Client: Which surface of the target does this binder cover? The target is a pentatricopeptide repeat-containing protein from Mesangiospermae, possibly just one domain, and the binder is a 63-residue minibinder.

Target: MEMKGLLPSIVTYNSLLRKLCEAGQMKDANNLLNEMSDKKIEPDNVTCNTLINAYCKIGDMESAWKFRNKMLEGGLVQDQFTYKALIHGFCKTREMDKAKELLFETIS

Starting binder: MKEEIKRLRRAFRSFMKEAGDKLKTTSSPETRELILEIAATATEAYKELMKELEEEEEEEEEQ

Backbone model:
Amino acid sequence: MEMKGLLPSIVTYNSLLRKLCEAGQMKDANNLLNEMSDKKIEPDNVTCNTLINAYCKIGDMESAWKFRNKMLEGGLVQDQFTYKALIHGFCKTREMDKAKELLFETIS
Amino acid sequence: MKEEIKRLRRAFRSFMKEAGDKLKTTSSPETRELILEIAATATEAYKELMKELEEEEEEEEEQ
């Protein structure tokens, strides 16, 4: 009998990642990402949006932007959740100019 | 505080003008919907920020 459920799936990692981010445990979240990489499990849009949203909520827009760039470098495409998290974060941190740059980049 | 509020108001107006200008030149239904969603999100965040700043100003004046 094949035991396919013994290996963690992307869904399992994304669920754990969300819980760690909601608890503010960003170091542990990064350790989980390293585990995913070691197991050859590629991040998907849910993975990246979870991290971007978490960083935006704590006001760390530099880290959120870094993960957004990693998302694009990995061949993933920004979606409405990516834009909403970043726009909301930039506006709340009084960085409207960066929100405007994102709007321009997205639509050009 | 008052200068910061003026700066944020100008920046928000500039952002919304850019969104409006892009809508005039964008025909894709998907892209137009995204622009509108982004504009709605920015508006909500701006309103929340302005409300917080106004409450902070009132508290300072009451001291």

Consultant: The binder's two helices lie across a mostly helical surface. The target offers a hydrophobic patch, including Ile87, Met96, Ala99 and Leu103, bordered by Lys84, His88, Lys92, Lys100 and a loop residue, Arg94. Every structure and effect here is computed, not measured. We compare each mutant with the incumbent, the best design so far.

Client: Do E18Q, E52Q and L53E improve predicted affinity? The binder's Glu18 rests on the target's Leu103, Glu52 forms a salt bridge with Lys92, and Leu53 grazes Arg94.

Consultant: No, predicted affinity drops. Gln18 adds a hydrogen bond to the target's Lys100 backbone and Glu53 pairs with Arg94, but Gln52 loses contact. Giving up the Lys92 bridge may outweigh those gains.

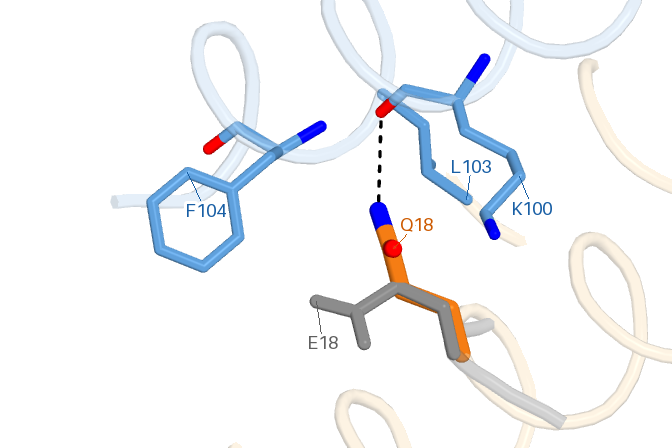
E18Q, with the old side chain gray, the new one orange, and the target's Lys100, Leu103 and Phe104 blue. Throughout, dashed lines are the polar contacts of just the one model drawn; a bond that most other predictions lack is treated as absent in the text.

Client: The binder's Phe12 packs against the target's Met96, and Ile38 against Tyr83, Ile87 and Leu103. Do F12M and I38E undermine the incumbent?

Consultant: Yes, severely, with no reliable binding arrangement predicted. I suspect Glu38, since burying a charge among hydrophobic side chains is costly.

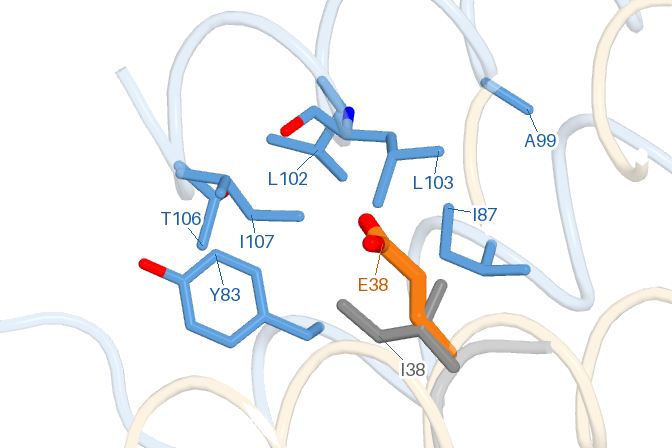
I38E overlaid on the incumbent's pose, near the target's Tyr83, Ile87 and Leu103.

Client: Is the L8N, F15Y, Y46T mutant expected to bind worse? The binder's Leu8 meets the target's Arg94, Tyr46 meets Met96, and Phe15 nestles among Ile87, Ala99, Lys100 and Leu103.

Consultant: Yes, it is predicted to bind worse. Tyr15 stays in the pocket, but Asn8 and Thr46 hardly reach the target. Thinner packing, or a hydroxyl in an oily pocket, could be responsible.

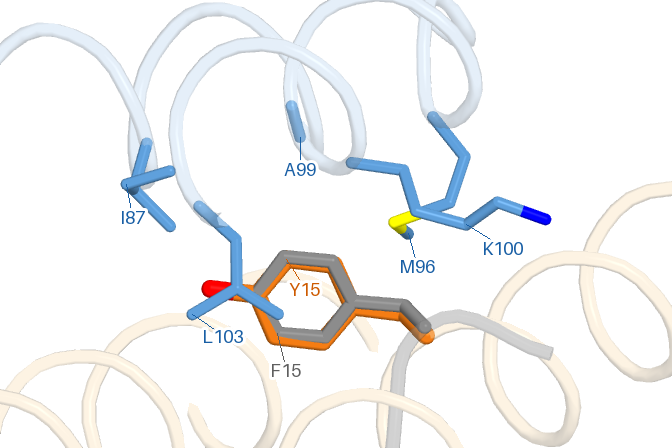
F15Y among the target's Ile87, Met96, Ala99, Lys100 and Leu103.

Client: Is weaker binding predicted for E4L, I35K and L53W? The binder's Glu4 pairs with the target's Arg94, Leu53 brushes it, and Ile35 contacts Ile107.

Consultant: Yes, much weaker binding is predicted, and the placement becomes uncertain. Removing an acid near the target's Arg94, adding bulk there, or putting a charge against Ile107 could each contribute.

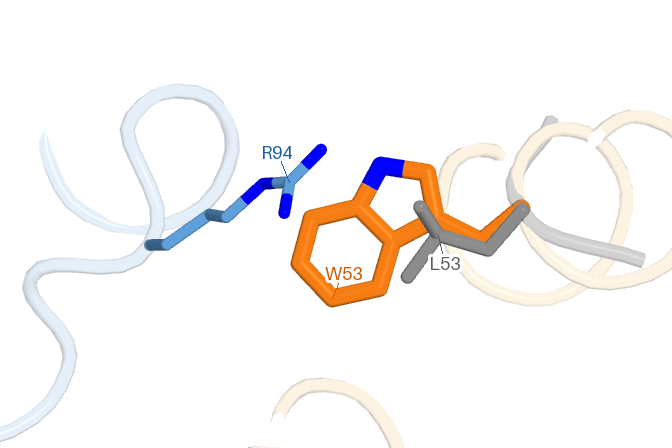
L53W overlaid on the incumbent's pose, beside the target's Arg94.

Client: Should I expect L49V and E56I to boost binding? The binder's Leu49 leans on the target's Arg94, while Glu56 has no lasting contact.

Consultant: Yes, a boost is predicted, and this becomes the incumbent. Val49 packs against the target's Lys92, and the binder's Phe15 picks up Met96. Ile56 makes no stable contact, so the smaller valine may be letting the helices settle better.

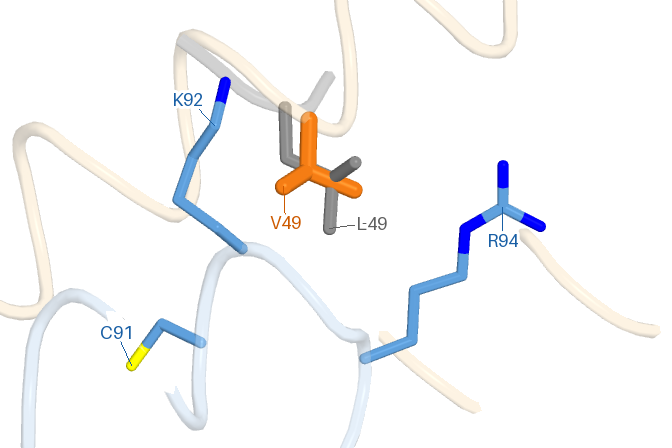
L49V beside the target's Cys91, Lys92 and Arg94.

Client: What would E4Y, L34H and E37Q do? The binder's Glu4 and Glu37 form salt bridges with the target's Arg94 and Lys84 respectively, and Leu34 covers Gln80 and Tyr83.

Consultant: They are predicted to weaken binding greatly. The binder shifts, with Tyr4 and His34 hydrogen-bonding to the target's backbone at Cys91 and Thr106. Those bonds apparently cannot make up for the lost bridges and Phe15 leaving the target's Ile87.

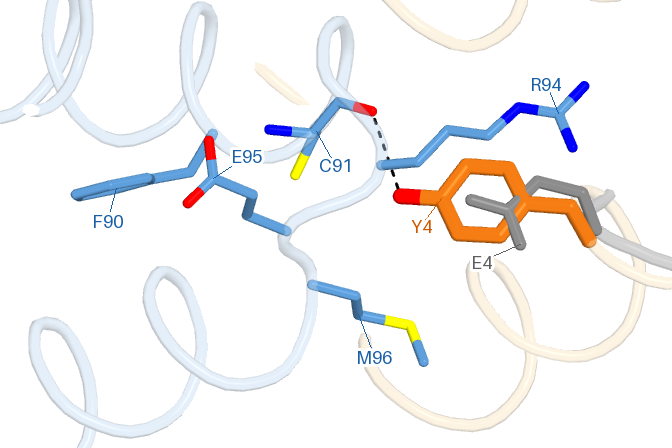
E4Y near the target's Cys91, Arg94 and Met96, with the old binder overlaid on the new pose.

Client: Do L8F, F12Y and L53Y improve predicted affinity? The binder's Leu8 and Leu53 flank the target's Arg94, and Phe12 touches Met96.

Consultant: No, predicted affinity is about steady, so the incumbent stays. Phe8 reaches the target's Met96 and Tyr53 hydrogen-bonds to Arg94, but Tyr12 only skims Met96 and the binder's Glu4 loses its bridge. Gains and losses seem to cancel.

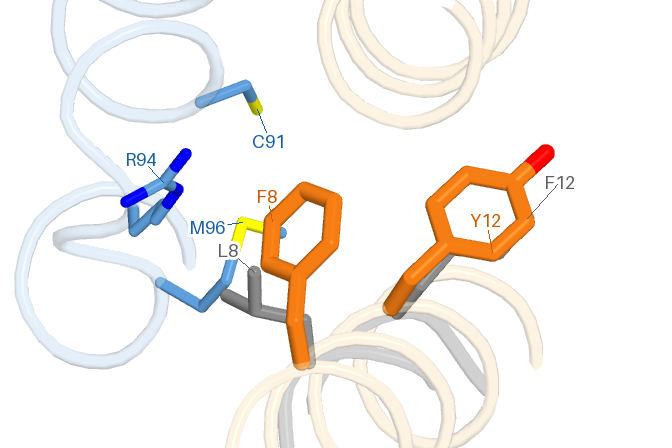
L8F and F12Y near the target's Cys91, Arg94 and Met96.

Client: The binder's Leu34 lies on the target's Gln80 and Tyr83, and Glu48 pairs with Lys92. Do L34K and E48D undermine the incumbent?

Consultant: Yes, heavily, in the prediction. Lys34 makes only glancing contact and Asp48 none that lasts. Aspartate keeps the charge but is probably too short to reach the target's Lys92.

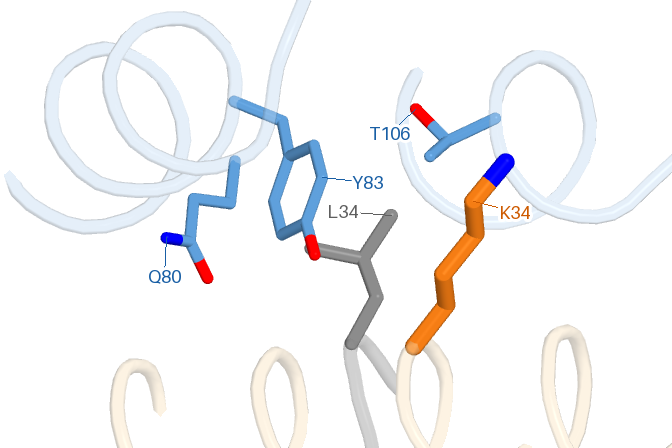
L34K near the target's Gln80, Tyr83 and Thr106.

Client: Is the K22I, K24E, E61L mutant expected to bind worse? The binder's Lys22 lies against the target's Phe104 and Ile107; Lys24 and Glu61 have no regular partners.

Consultant: No, it is predicted to bind better, and it takes over as incumbent. Ile22 packs on the target's Leu103 and Ile107, and the binder's Ala19 also meets Leu103. The other edits stay off the interface, so matching a hydrophobic side chain to a hydrophobic surface is the likeliest explanation.

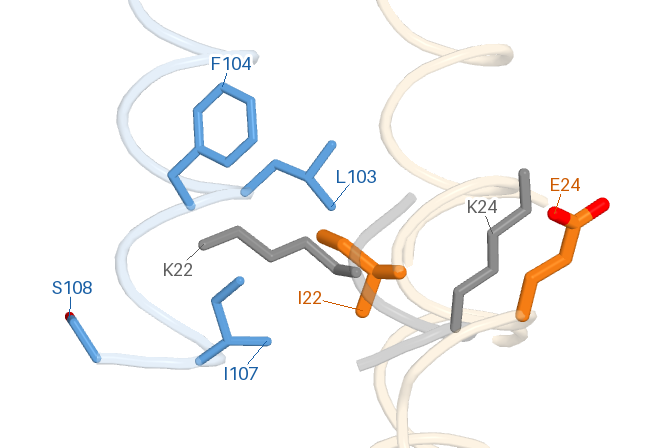
K22I and K24E, shown with the target's Leu103, Phe104 and Ile107.

Client: Is weaker binding predicted for L8Q, E18D and I56E? The binder's Leu8 now touches the target's Arg94 and Met96, Glu18 touches Lys100 and Phe104, and Ile56 has no partner.

Consultant: No, better binding is predicted, and all three edits carry forward. Asp18 forms a salt bridge with the target's Lys100, the restored Glu56 forms one with Arg94, and Gln8 still packs on Arg94. The binder's Thr41 gains hydrogen bonds to His88, though Glu4 loses its bridge. Well-placed acids plausibly suit this basic rim, but no edit is isolated.

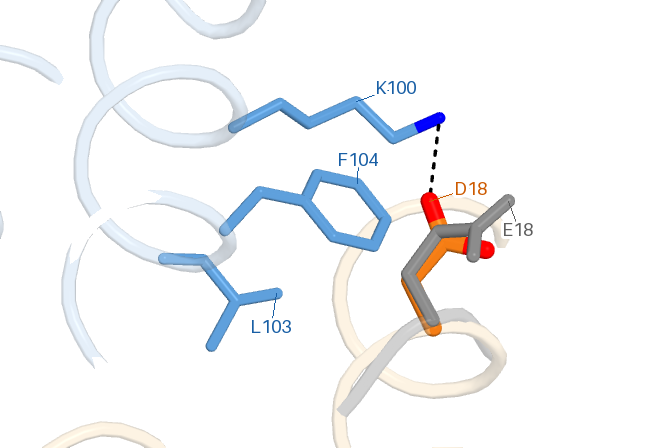
E18D beside the target's Lys100, Leu103 and Phe104.

Client: Should I expect a boost from E4P, Q8R and A45L? The binder's Glu4 grazes the target's Arg94, Gln8 rests on it, and Ala45 sits against His88, Cys91 and Lys92.

Consultant: No, expect a steep decline, with no trustworthy complex predicted. Proline can disrupt a helix, Arg8 may repel the target's Arg94, and Leu45 may crowd a snug site.

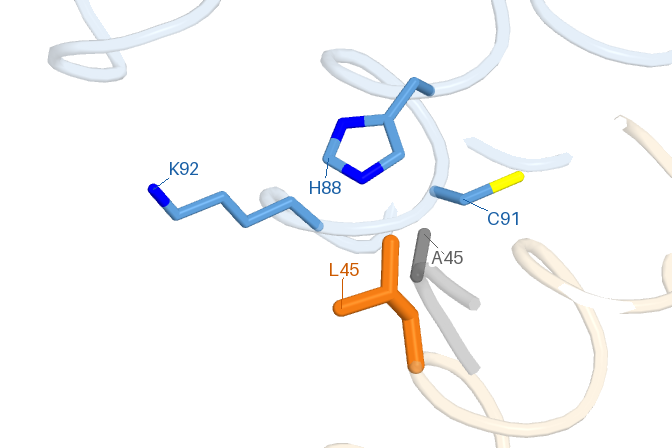
A45L against the target's His88, Cys91 and Lys92.

Client: What would A19K, L34P and E37D do? The binder's Ala19 contacts the target's Leu103, Leu34 contacts Gln80 and Thr106, and Glu37 pairs with Lys84.

Consultant: They are predicted to weaken binding sharply. Asp37 keeps the bridge, but Lys19 scarcely touches the target's Leu103, and Pro34 trades packing for a backbone hydrogen bond to Gln80. The binder's Phe15 loses Ile87 and Thr41 loses its His88 bonds, suggesting poorer seating, perhaps from proline distorting the helix.

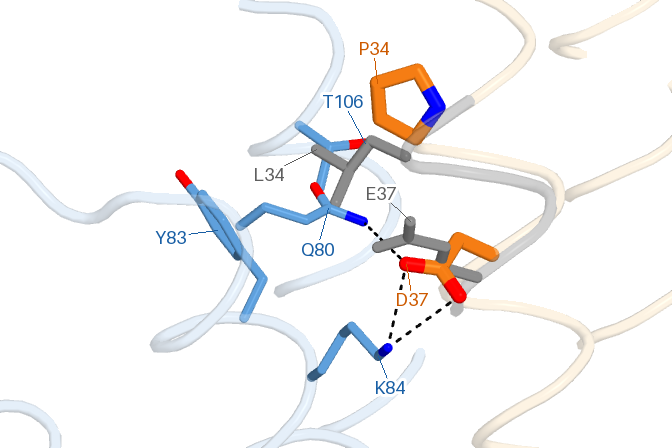
E37D and L34P near the target's Gln80, Tyr83, Lys84 and Thr106.

Client: Do Q8L, L34F and T41S improve predicted affinity? The binder's Gln8 meets the target's Arg94, Leu34 meets Gln80 and Thr106, and Thr41 both packs on and hydrogen-bonds to His88.

Consultant: No, predicted affinity drops, although Leu8 adds the target's Met96 and Phe34 adds Tyr83. Ser41 keeps the hydrogen bonds but loses the packing, so threonine's methyl group may matter. The binder's Glu52 also loses a bridge to Arg94.

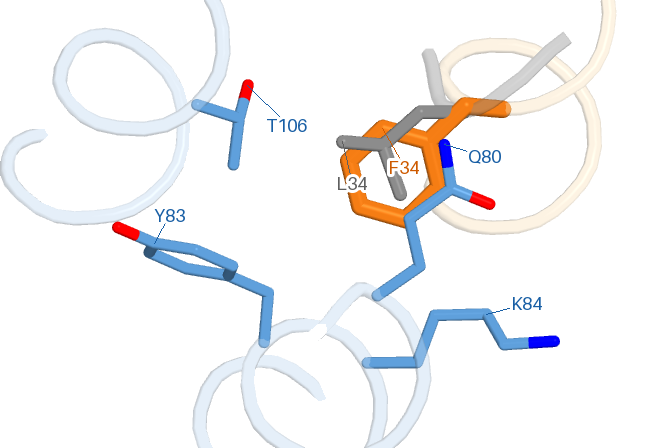
L34F near the target's Gln80, Tyr83, Lys84 and Thr106.

Client: The binder's Phe15 fills the target's pocket of Ile87, Met96, Ala99, Lys100 and Leu103, while Glu48 pairs with Lys92. Do F15G and E48L undermine the incumbent?

Consultant: Yes, drastically; the prediction finds no convincing fit. Glycine would leave the pocket empty and loosen the helix, and leucine cannot form a salt bridge.

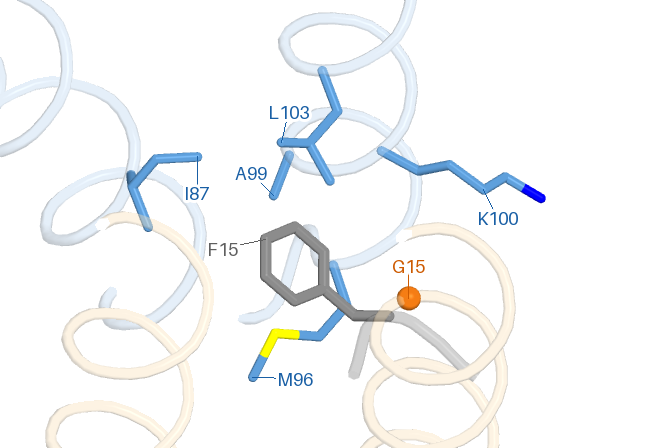
F15G amid the target's Ile87, Met96, Ala99, Lys100 and Leu103.

Client: Is the F15I, L34R, E56L mutant expected to bind worse? The binder's Phe15 occupies that same pocket, Leu34 touches the target's Gln80 and Thr106, and Glu56 pairs with Arg94.

Consultant: Yes, it is predicted to bind far worse, with no dependable placement. Isoleucine may not fill the space a flat ring does, but the added charge at binder position 34 and the missing acid at 56 cloud that reading.

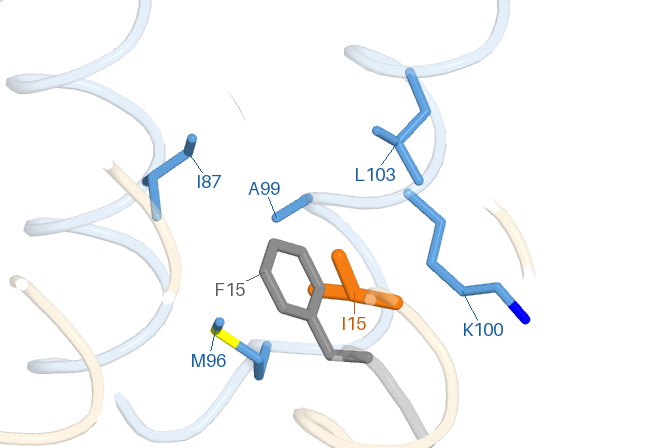
F15I amid the target's Ile87, Met96, Ala99, Lys100 and Leu103.

Client: Is weaker binding predicted for E37K, V49T and E56V? The binder's Glu37 pairs with the target's Lys84, Glu56 pairs with Arg94, and Val49 packs on Lys92 and Arg94.

Consultant: Yes, much weaker binding is predicted. Both bridges go, Lys37 turns to the target's Gln80, and polar Thr49 makes only faint contact. Reversing the charge beside Lys84 is a plausible cause. The binder's position 56 seems less decisive, since an earlier incumbent carries isoleucine there.

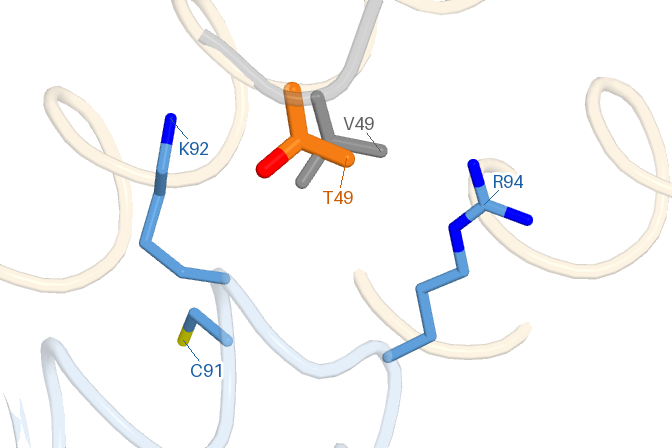
V49T beside the target's Cys91, Lys92 and Arg94.

Client: Should I expect a boost from D18H, T41A and A45I? The binder's Asp18 pairs with the target's Lys100 and touches Phe104, Thr41 holds His88, and Ala45 abuts His88, Cys91 and Lys92.

Consultant: No, expect a large decline. His18 packs without a salt bridge, and Ala41 loses contact. Ile45 keeps its neighbors, but the binder's Val49 loses the target's Lys92, hinting that extra bulk pushes the helix away.

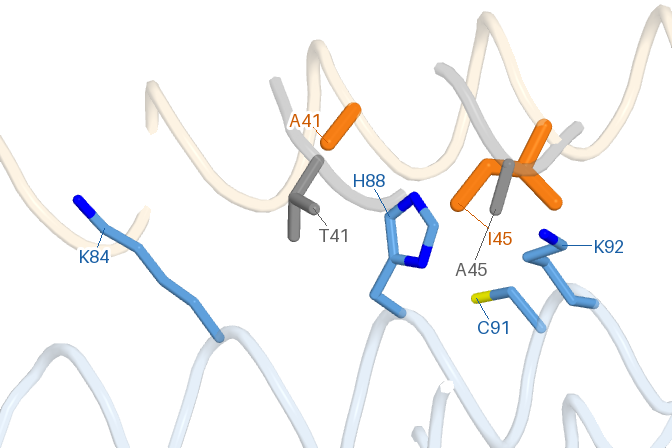
A45I and T41A near the target's Lys84, His88, Cys91 and Lys92.

Client: Which design comes out best overall?

Consultant: The one carrying L8Q, E18D, K22I, K24E, L49V and E61L, with position 56 back to glutamate. It is predicted to bind far better than the start, and its interface is modelled with confidence.

Final binder: MKEEIKRQRRAFRSFMKDAGDILETTSSPETRELILEIAATATEAYKEVMKELEEEEEEELEQ

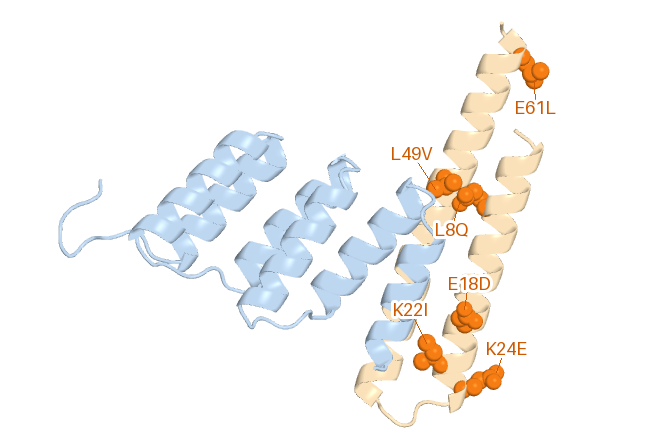
The final complex, with the target pale blue, the binder pale orange, and side chains that differ from the start as orange spheres.

Client: What does this target want from a binder?

Consultant: The predictions favor a hydrophobic center with an acidic rim, though grouped edits make each assignment an inference. On the binder, they favor Phe15 in the main pocket, Ile38 on the target's Ile87, and Ile22 over Leu103, Phe104 and Ile107, with Leu34 at the edge. Compact side chains suit the tight spots: Ala19, Ala45, Val49, and Thr41 with its hydrogen bonds to the target's His88.

Around the rim, acids need the right reach: the binder's Asp18 for the target's Lys100, Glu37 for Lys84, Glu48 for Lys92, and Glu52 and Glu56 for Arg94. The predictions argue against charges on the hydrophobic patch, positive residues facing the basic rim, prolines in the helices, shrinking the binder's Phe15, and enlarging its Ala45.